# Designing a minibinder for an Acidobacteriota DsbD N-terminal domain-containing protein

Target: MKPGAKFTVKLVAQVQEGWHLYSMKHVEDGPVATRIWLAEGQPFQLADAIKGSPPETLQDASFNMEVELYEGEASFLLPLQVAAGAAPGVQTLAVNASYQSCNDKICLPPNAVKVEVPVTIAR

Starting binder: GNANRPVPQPVRFYVEFSEDDAGGDGKRKRYVVVPPDMTLAEALKQAEEYDDPYAARQLRRLIAQ

Backbone model:
């Protein structure tokens, strides 16, 4: 990668059978929406909006409202750009996500993950 | 009791990325996160701190089983 270069990474969520993951769509008084972000202080930034795979829309018994959710697999495309002043060498791309999941019996509290990816920046 | 049982981990995340100029072969690589181990009691405490009454109620029910 060179400074200023644009590239795309895909964040994939594998959802266990019988469970579902709520989409990035915020619903007031509803489930916690999936949020994906890059912490400050890394030489990468979003170049455009994050695009999620198409969710299903249905009446959710867990929250007793209409929600968007994923079963099986969800993918989120992150359009990224290397900062113009990025130092050469191996730099860490850190992708943060917070999310909530339920099955037909229980809901788990919102949780968060951090995925660190080494990216080599050339002169 | 059930309070010490591990929380189910039904969602698994990874990032797919190909880095052609890293001296690699251009293949996509997956970077997988292993979630931290958490008990049902810890999850209930978190749900209460986050003010998530729906999750808290369901976790209490699961602990009581």
């Amino acid at each position: 990668m060179k400074p200023g270069a644009k590239f795309t990474v895909k964040l994939v969520a594998q959802v266990q059978e019988g469970w579902h993951l709520y989409s990035m769509k915020h619903v007031e008084d509803g489930p916690v929406a999936t949020r994906i972000w890059l912490a400050e202080g890394q030489p990468f930034q979003l170049a455009d909006a994050i695009k999620g795979s198409p969710p299903e829309t249905l009446q959710d018994a867990s929250f007793n409202m209409e929600v968007e959710l994923y079963e099986g697999e969800a993918s989120f495309l992150l359009p990224l750009q290397v900062a113009a002043g990025a130092a050469p060498g191996v730099q860490t791309l850190a992708v943060n996500a917070s999310y909530q999941s339920c099955n037909d019996k229980i809901c788990l509290p919102p949780n968060a993950v951090k995925v660190e990816v080494p990216v080599t920046i050339a002169r | 009791g059930n309070a010490n049982r591990p929380v189910p981990q039904p969602v698994r995340f990874y990032v797919e990325f190909s880095e052609d100029d890293a001296g690699g072969d251009g293949k996509r690589k997956r970077y997988v996160v292993v979630p931290p181990d958490m008990t049902l009691a810890e999850a209930l405490k978190q749900a209460e701190e986050y003010d998530d009454p729906y999750a808290a109620r369901q976790l209490r029910r699961l602990i009581a089983q």

All structures and binding effects here are computed predictions; none is measured.

## Step 1: V11T, R12L, Y54E

Problem: Are V11T, R12L and Y54E predicted to loosen the binder's hold on the target?

Solution: Yes, the predicted hold is reduced, and the starting design remains the incumbent. Originally, binder V11 rests on target Y99, R12 pairs its backbone with target Q14, and Y54 lies against target S62, F63 and C107. The mutant cannot be placed reliably, so the cause is uncertain.

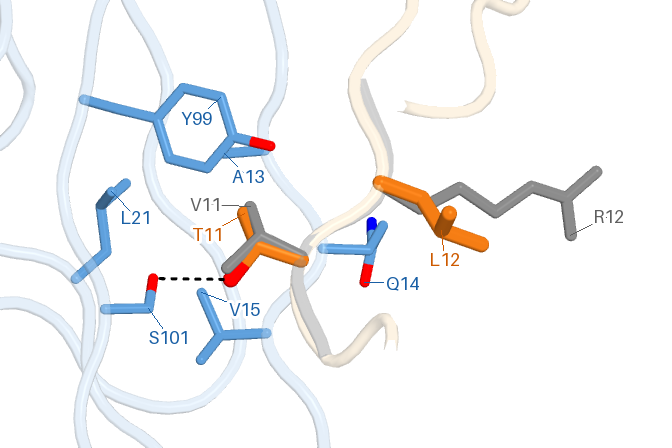
V11T and R12L near target Q14 and Y99, with old side chains gray, new ones orange and target residues blue. In every panel, a dashed line is a polar contact in that particular model; only those that persist from model to model count as bonds in the text.

## Step 2: Y54V, L62E

Problem: Do Y54V and L62E make this a weaker binder?

Solution: It is predicted to be stronger, in fact, and becomes the incumbent. In the binder's second helix, V54 still touches target S62 and F63, but lacks tyrosine's C107 contact and hydrogen bond to the S62 backbone. Binder Q58 now hydrogen-bonds to target S62, perhaps compensating. E62, like the leucine before it, meets target I106.

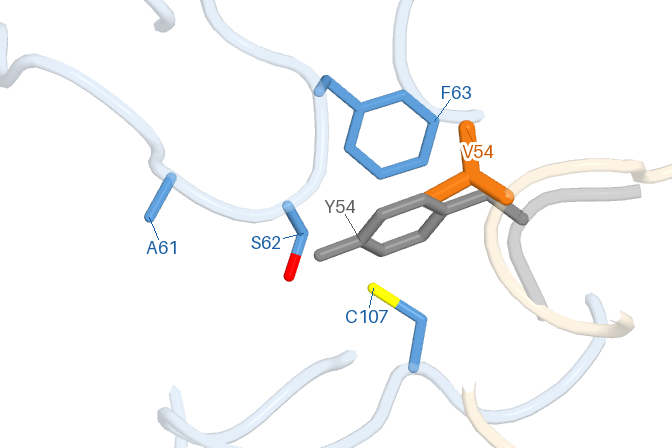
Y54V beside target S62, F63 and C107.

## Step 3: P8S, Y31V, A43Q

Problem: Do P8S, Y31V and A43Q weaken or strengthen the association?

Solution: They are predicted to weaken it, and are dropped. In a binder loop, S8 loses proline's contact with target W19, plausibly because it offers less nonpolar surface. Binder V31 trades target P118 for V115, while Q43 adds target L108 to its P109 contact.

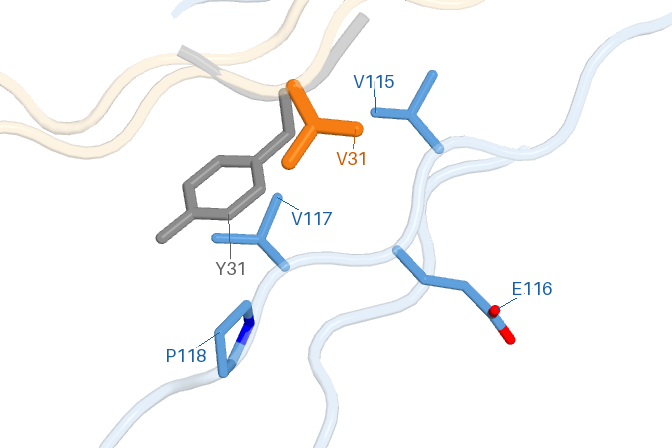
Y31V beside target V115, V117 and P118.

## Step 4: Y14H, V15A, V54P

Problem: Do Y14H, V15A and V54P leave binding better or worse than the incumbent's?

Solution: Worse, by prediction, so the incumbent stays. In the binder's first strand, H14 keeps its backbone pairing with target V12 but leaves Q14, and A15 only grazes the valine-rich patch that V15 filled. Binder P54 loses target S62 and F63, and the bond from Q58 to target S62 disappears, so proline may be disturbing that helix.

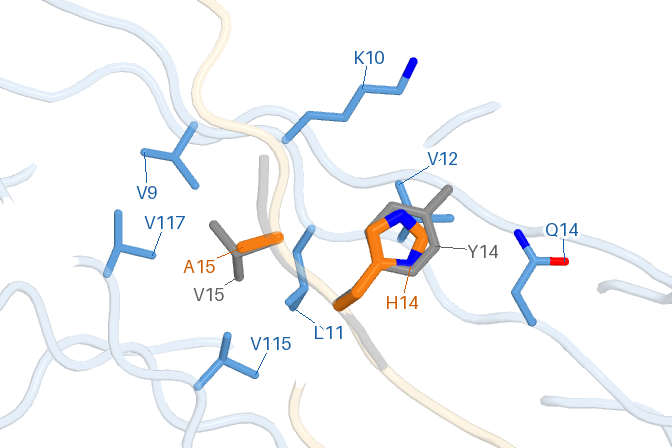
V15A and Y14H near target V9, V12, Q14, V115 and V117.

## Step 5: F13H, E16P

Problem: Are F13H and E16P likely to harm binding?

Solution: Yes, the predicted harm is large, and both are discarded. Binder H13, smaller and more polar than phenylalanine, loses target L11 while keeping A13, Y99 and V113. P16 forfeits both the salt bridge and the backbone pairing with target K10. Proline has no amide hydrogen to donate, which probably frays the pairing between strands.

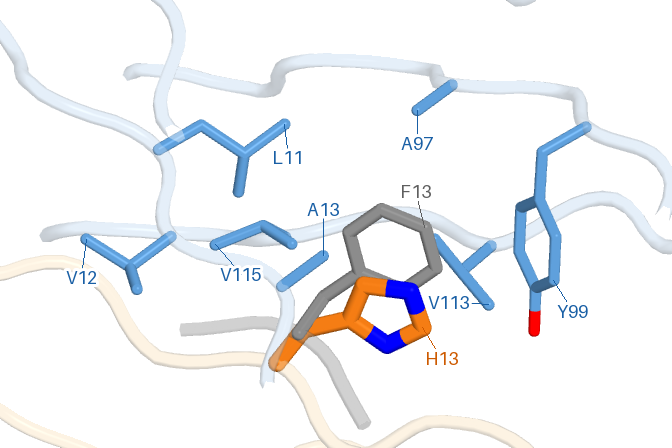
F13H among target L11, A13, Y99 and V113.

## Step 6: V15A, Y50S, V54T

Problem: Do V15A, Y50S and V54T reduce the binder's hold?

Solution: Yes, the modelled hold is reduced, and the incumbent stands. Binder A15 again scarcely reaches the target's valines. In the first helix, S50 loses target V32 and only brushes P110, both of which tyrosine covered. T54 keeps target F63 but loses S62. The combined loss of nonpolar surface may be responsible.

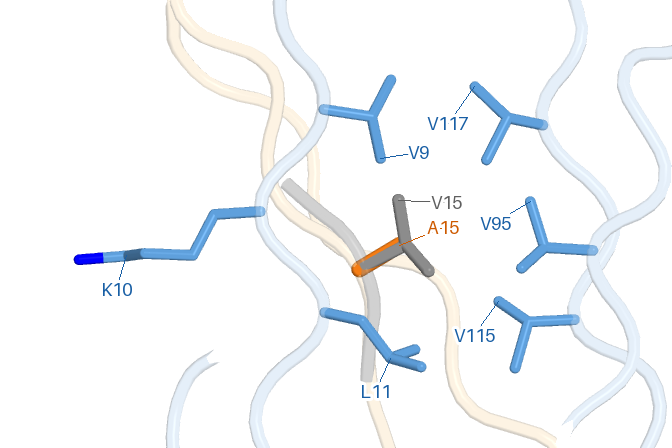
V15A facing target V9, V95, V115 and V117.

## Step 7: Y14F, E62N

Problem: Do Y14F and E62N yield a weaker binder?

Solution: Yes, a weaker one is predicted, and neither is kept. Binder F14 retains target V12 and Q14, and N62 retains target I106. Small shifts occur elsewhere, including binder V54 leaving target S62, but the contacts give no clear explanation.

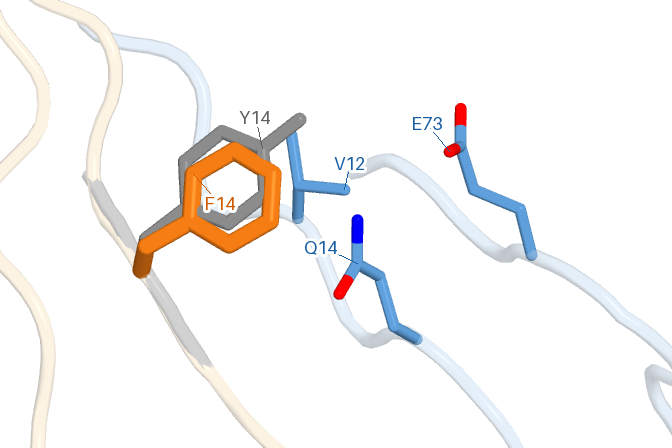
Y14F beside target V12, Q14 and E73.

## Step 8: Q9H, V15A, Q46R

Problem: Is the association weakened or strengthened by Q9H, V15A and Q46R?

Solution: The prediction is that it strengthens, making this the incumbent. Binder position 9 stays peripheral, and R46 rests on target P109 as glutamine did. A15 keeps only target V115 from the valine patch, while binder V32 gains target V113 and V115, and L59 gains target I106. The binder may be settling differently, but V15A also appeared in two poorer designs and cannot take the credit alone.

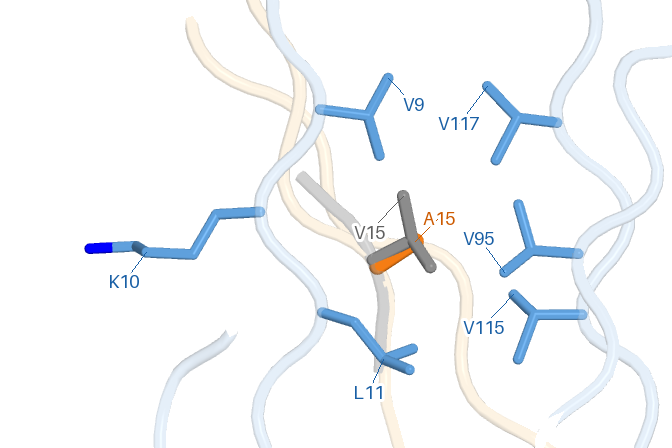
V15A near target V9, L11, V115 and V117.

## Step 9: F17T, E62Y

Problem: Is binding better or worse with F17T and E62Y?

Solution: Predicted binding is far worse, so the incumbent stays. At the end of the binder's first strand, T17 hardly reaches target V117, which phenylalanine covered, and neighbouring E16 loses its salt bridge to target K10. Binder Y62 still meets target I106. The aromatic ring at 17 may help anchor the strand.

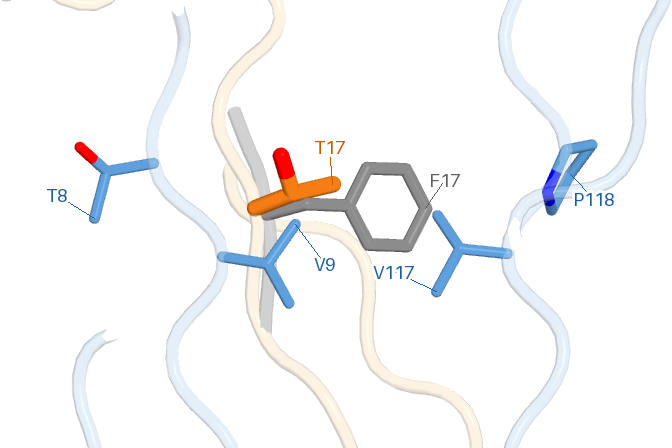
F17T near target T8, V9 and V117.

## Step 10: R46L, Y50Q, E62L

Problem: Should R46L, Y50Q and E62L be expected to harm binding?

Solution: Yes, severely, according to the prediction, and none is kept. Binder L46 and Q50 lose their predecessors' contacts with target P109 and P110, although L62 still touches target I106. The binder shifts, losing its contact with target W19 and salt bridge to K10. Covering the target's two prolines may help hold it in position.

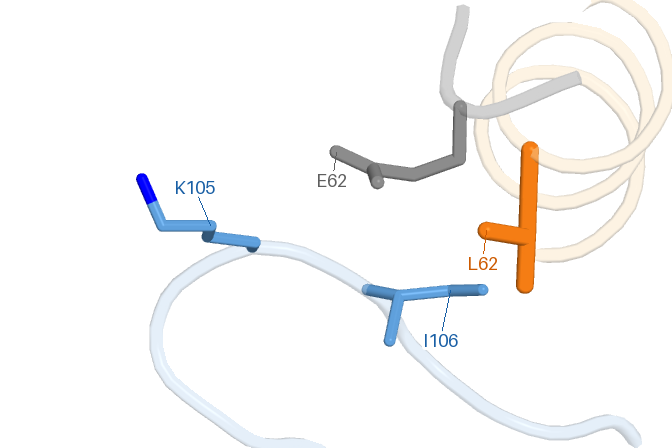
E62L beside target K105 and I106.

## Step 11: P8M, V54Y

Problem: Do P8M and V54Y loosen the hold on the target?

Solution: Yes, the computed hold is much reduced, and both are dropped. Flexible binder M8 merely skims target W19, where proline's ring sat. Y54 regains its hydrogen bond to the target S62 backbone but loses F63, and the salt bridge to target K10 disappears. As in step 3, replacing binder P8 accompanies a decline.

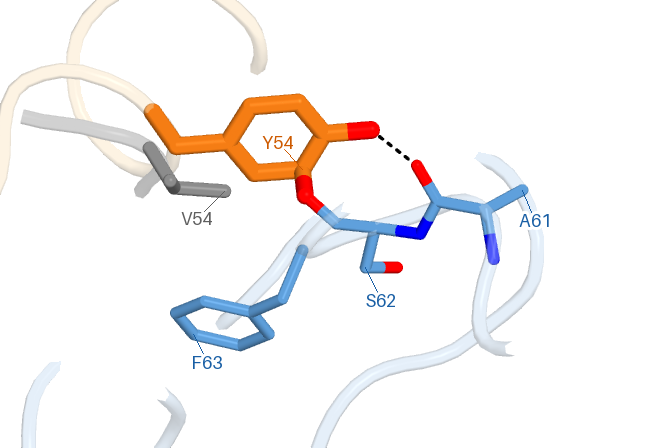
V54Y beside target A61, S62 and F63.

## Step 12: A15F, R46M, A55N

Problem: Do A15F, R46M and A55N make a weaker binder?

Solution: Yes, far weaker by prediction, so the incumbent remains. Its A15, R46 and A55 touch target V115, P109 and C107 respectively. Larger side chains at 15 and 55 might crowd the interface, but the mutant has no trustworthy modelled position to confirm this.

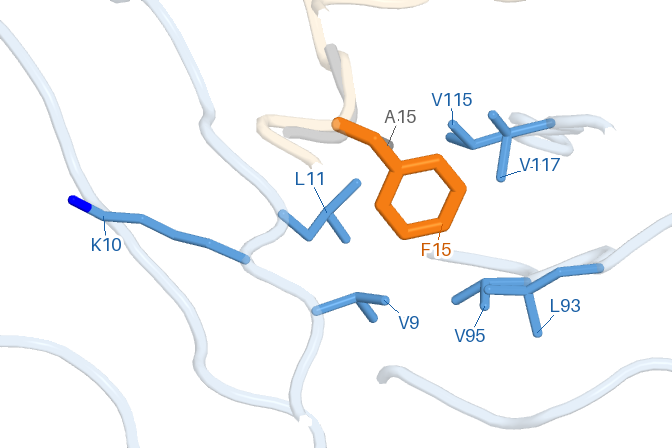
A15F near target V9, L11, V95 and V115.

## Step 13: A15V, D52S

Problem: Do A15V and D52S weaken or strengthen the association?

Solution: They weaken the predicted association and are set aside. Binder V15 recovers target V9, V95 and V117, but the contacts that binder V32 and L59 gained in step 8 vanish. In the loop between the helices, S52 loses aspartate's hydrogen bond to target Q100 and makes no firm replacement. Filling the valine patch may cost fit elsewhere.

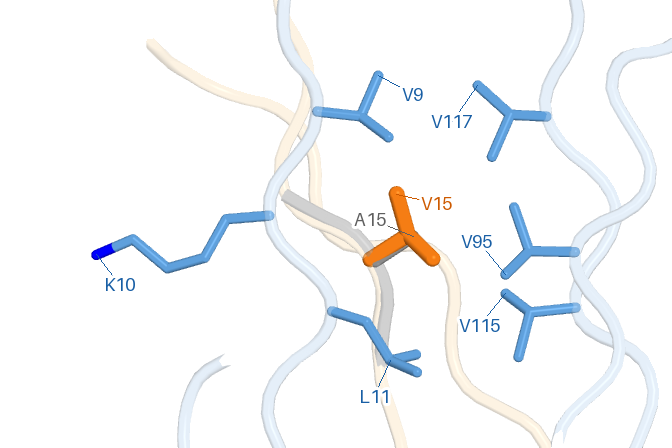
A15V facing target V9, V95, V115 and V117.

## Step 14: E16K, Y31R

Problem: With E16K and Y31R, is binding better or worse than the incumbent's?

Solution: It is predicted to be worse, and neither carries forward. Binder K16 preserves the backbone pairing with target K10, but replaces the salt bridge with neighbouring positive charges, which probably repel. Binder R31 reaches target E116, whereas tyrosine only brushed target Q14.

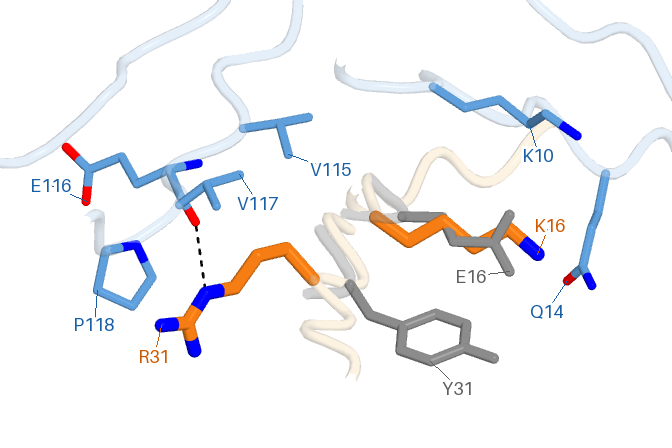
E16K and Y31R near target K10, Q14 and E116.

## Step 15: A55I, R61Q

Problem: Are A55I and R61Q likely to be harmful?

Solution: Yes, the prediction is much poorer, and the incumbent stays. Binder I55 adds target P109 to its C107 contact, but D52 loses its bond to target Q100 and V54 leaves target S62, suggesting that the extra bulk nudges the helix. Binder Q61, shorter and uncharged, loses arginine's hydrogen bond to the target K105 backbone.

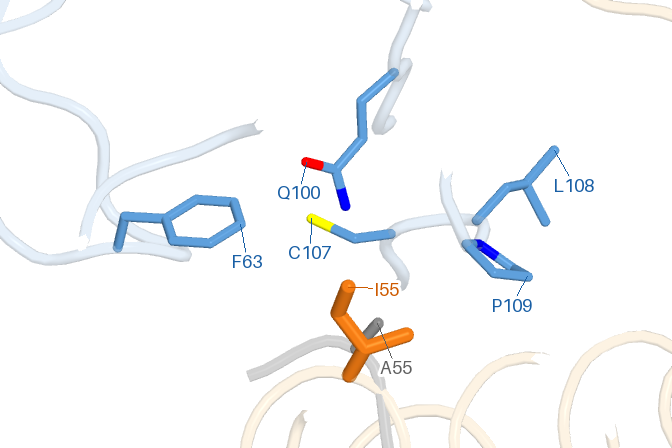
A55I near target Q100, C107 and P109.

## Step 16: D52A, Q58T

Problem: Do D52A and Q58T reduce the binder's hold?

Solution: No, the predicted hold becomes firmer, and both are kept. Binder A52 exchanges the hydrogen bond to target Q100 for nonpolar contact with P110, something serine only approached. T58 gives up the bond to target S62 but keeps the I106 contact and the hydrogen bond to the C107 backbone. Binder A47 regains target P109, so the smaller side chains may let the helices sit closer.

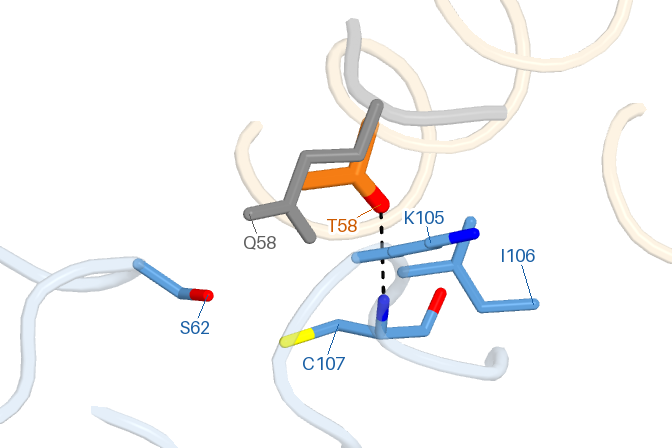
Q58T near target S62, I106 and C107.

## The resulting design

The best design overall comes from step 16 and carries Q9H, V15A, Q46R, D52A, Y54V, Q58T and L62E. Its modelled interface is confident, and its predicted binding is far better than the starting design's.

Final binder: GNANRPVPHPVRFYAEFSEDDAGGDGKRKRYVVVPPDMTLAEALKRAEEYDAPVAARTLRREIAQ

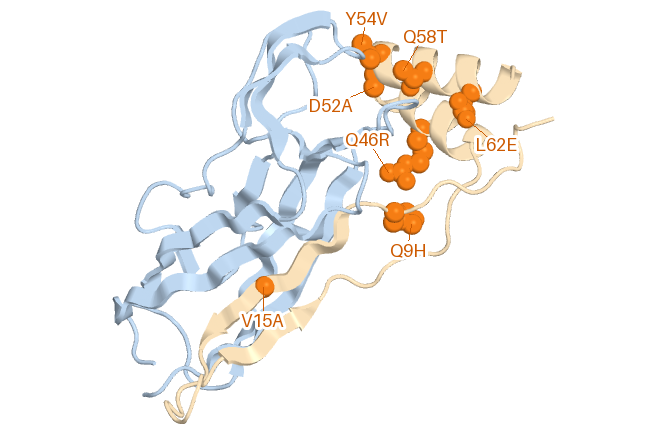
The final complex, with the target pale blue, the binder pale orange and the changed side chains as orange spheres.

## What this target wants

Every step combines mutations, so preferences at single positions are inferences. The predictions favor backbone pairing of binder P10, R12, Y14 and E16 with target Q16, Q14, V12 and K10. Along this stretch, they favor aromatic F13 against target L11 and Y99, acidic E16 beside target K10, and aromatic F17 over target V117. Binder P8 suits target W19, and alanine suffices at 15 in this background.

On the helical side, they favor binder A43, R46, A47, Y50 and A52 covering target P109 and P110. Compact V54, A55 and T58 suit target F63, C107 and I106, with threonine also supplying a hydrogen bond. Glutamate is favored at binder position 62, for reasons the contacts leave unclear.

The predictions discourage proline at binder positions 16 and 54, positive charge facing target K10, bulk at binder positions 15 and 55, and smaller polar replacements for binder F13, F17 and Y50.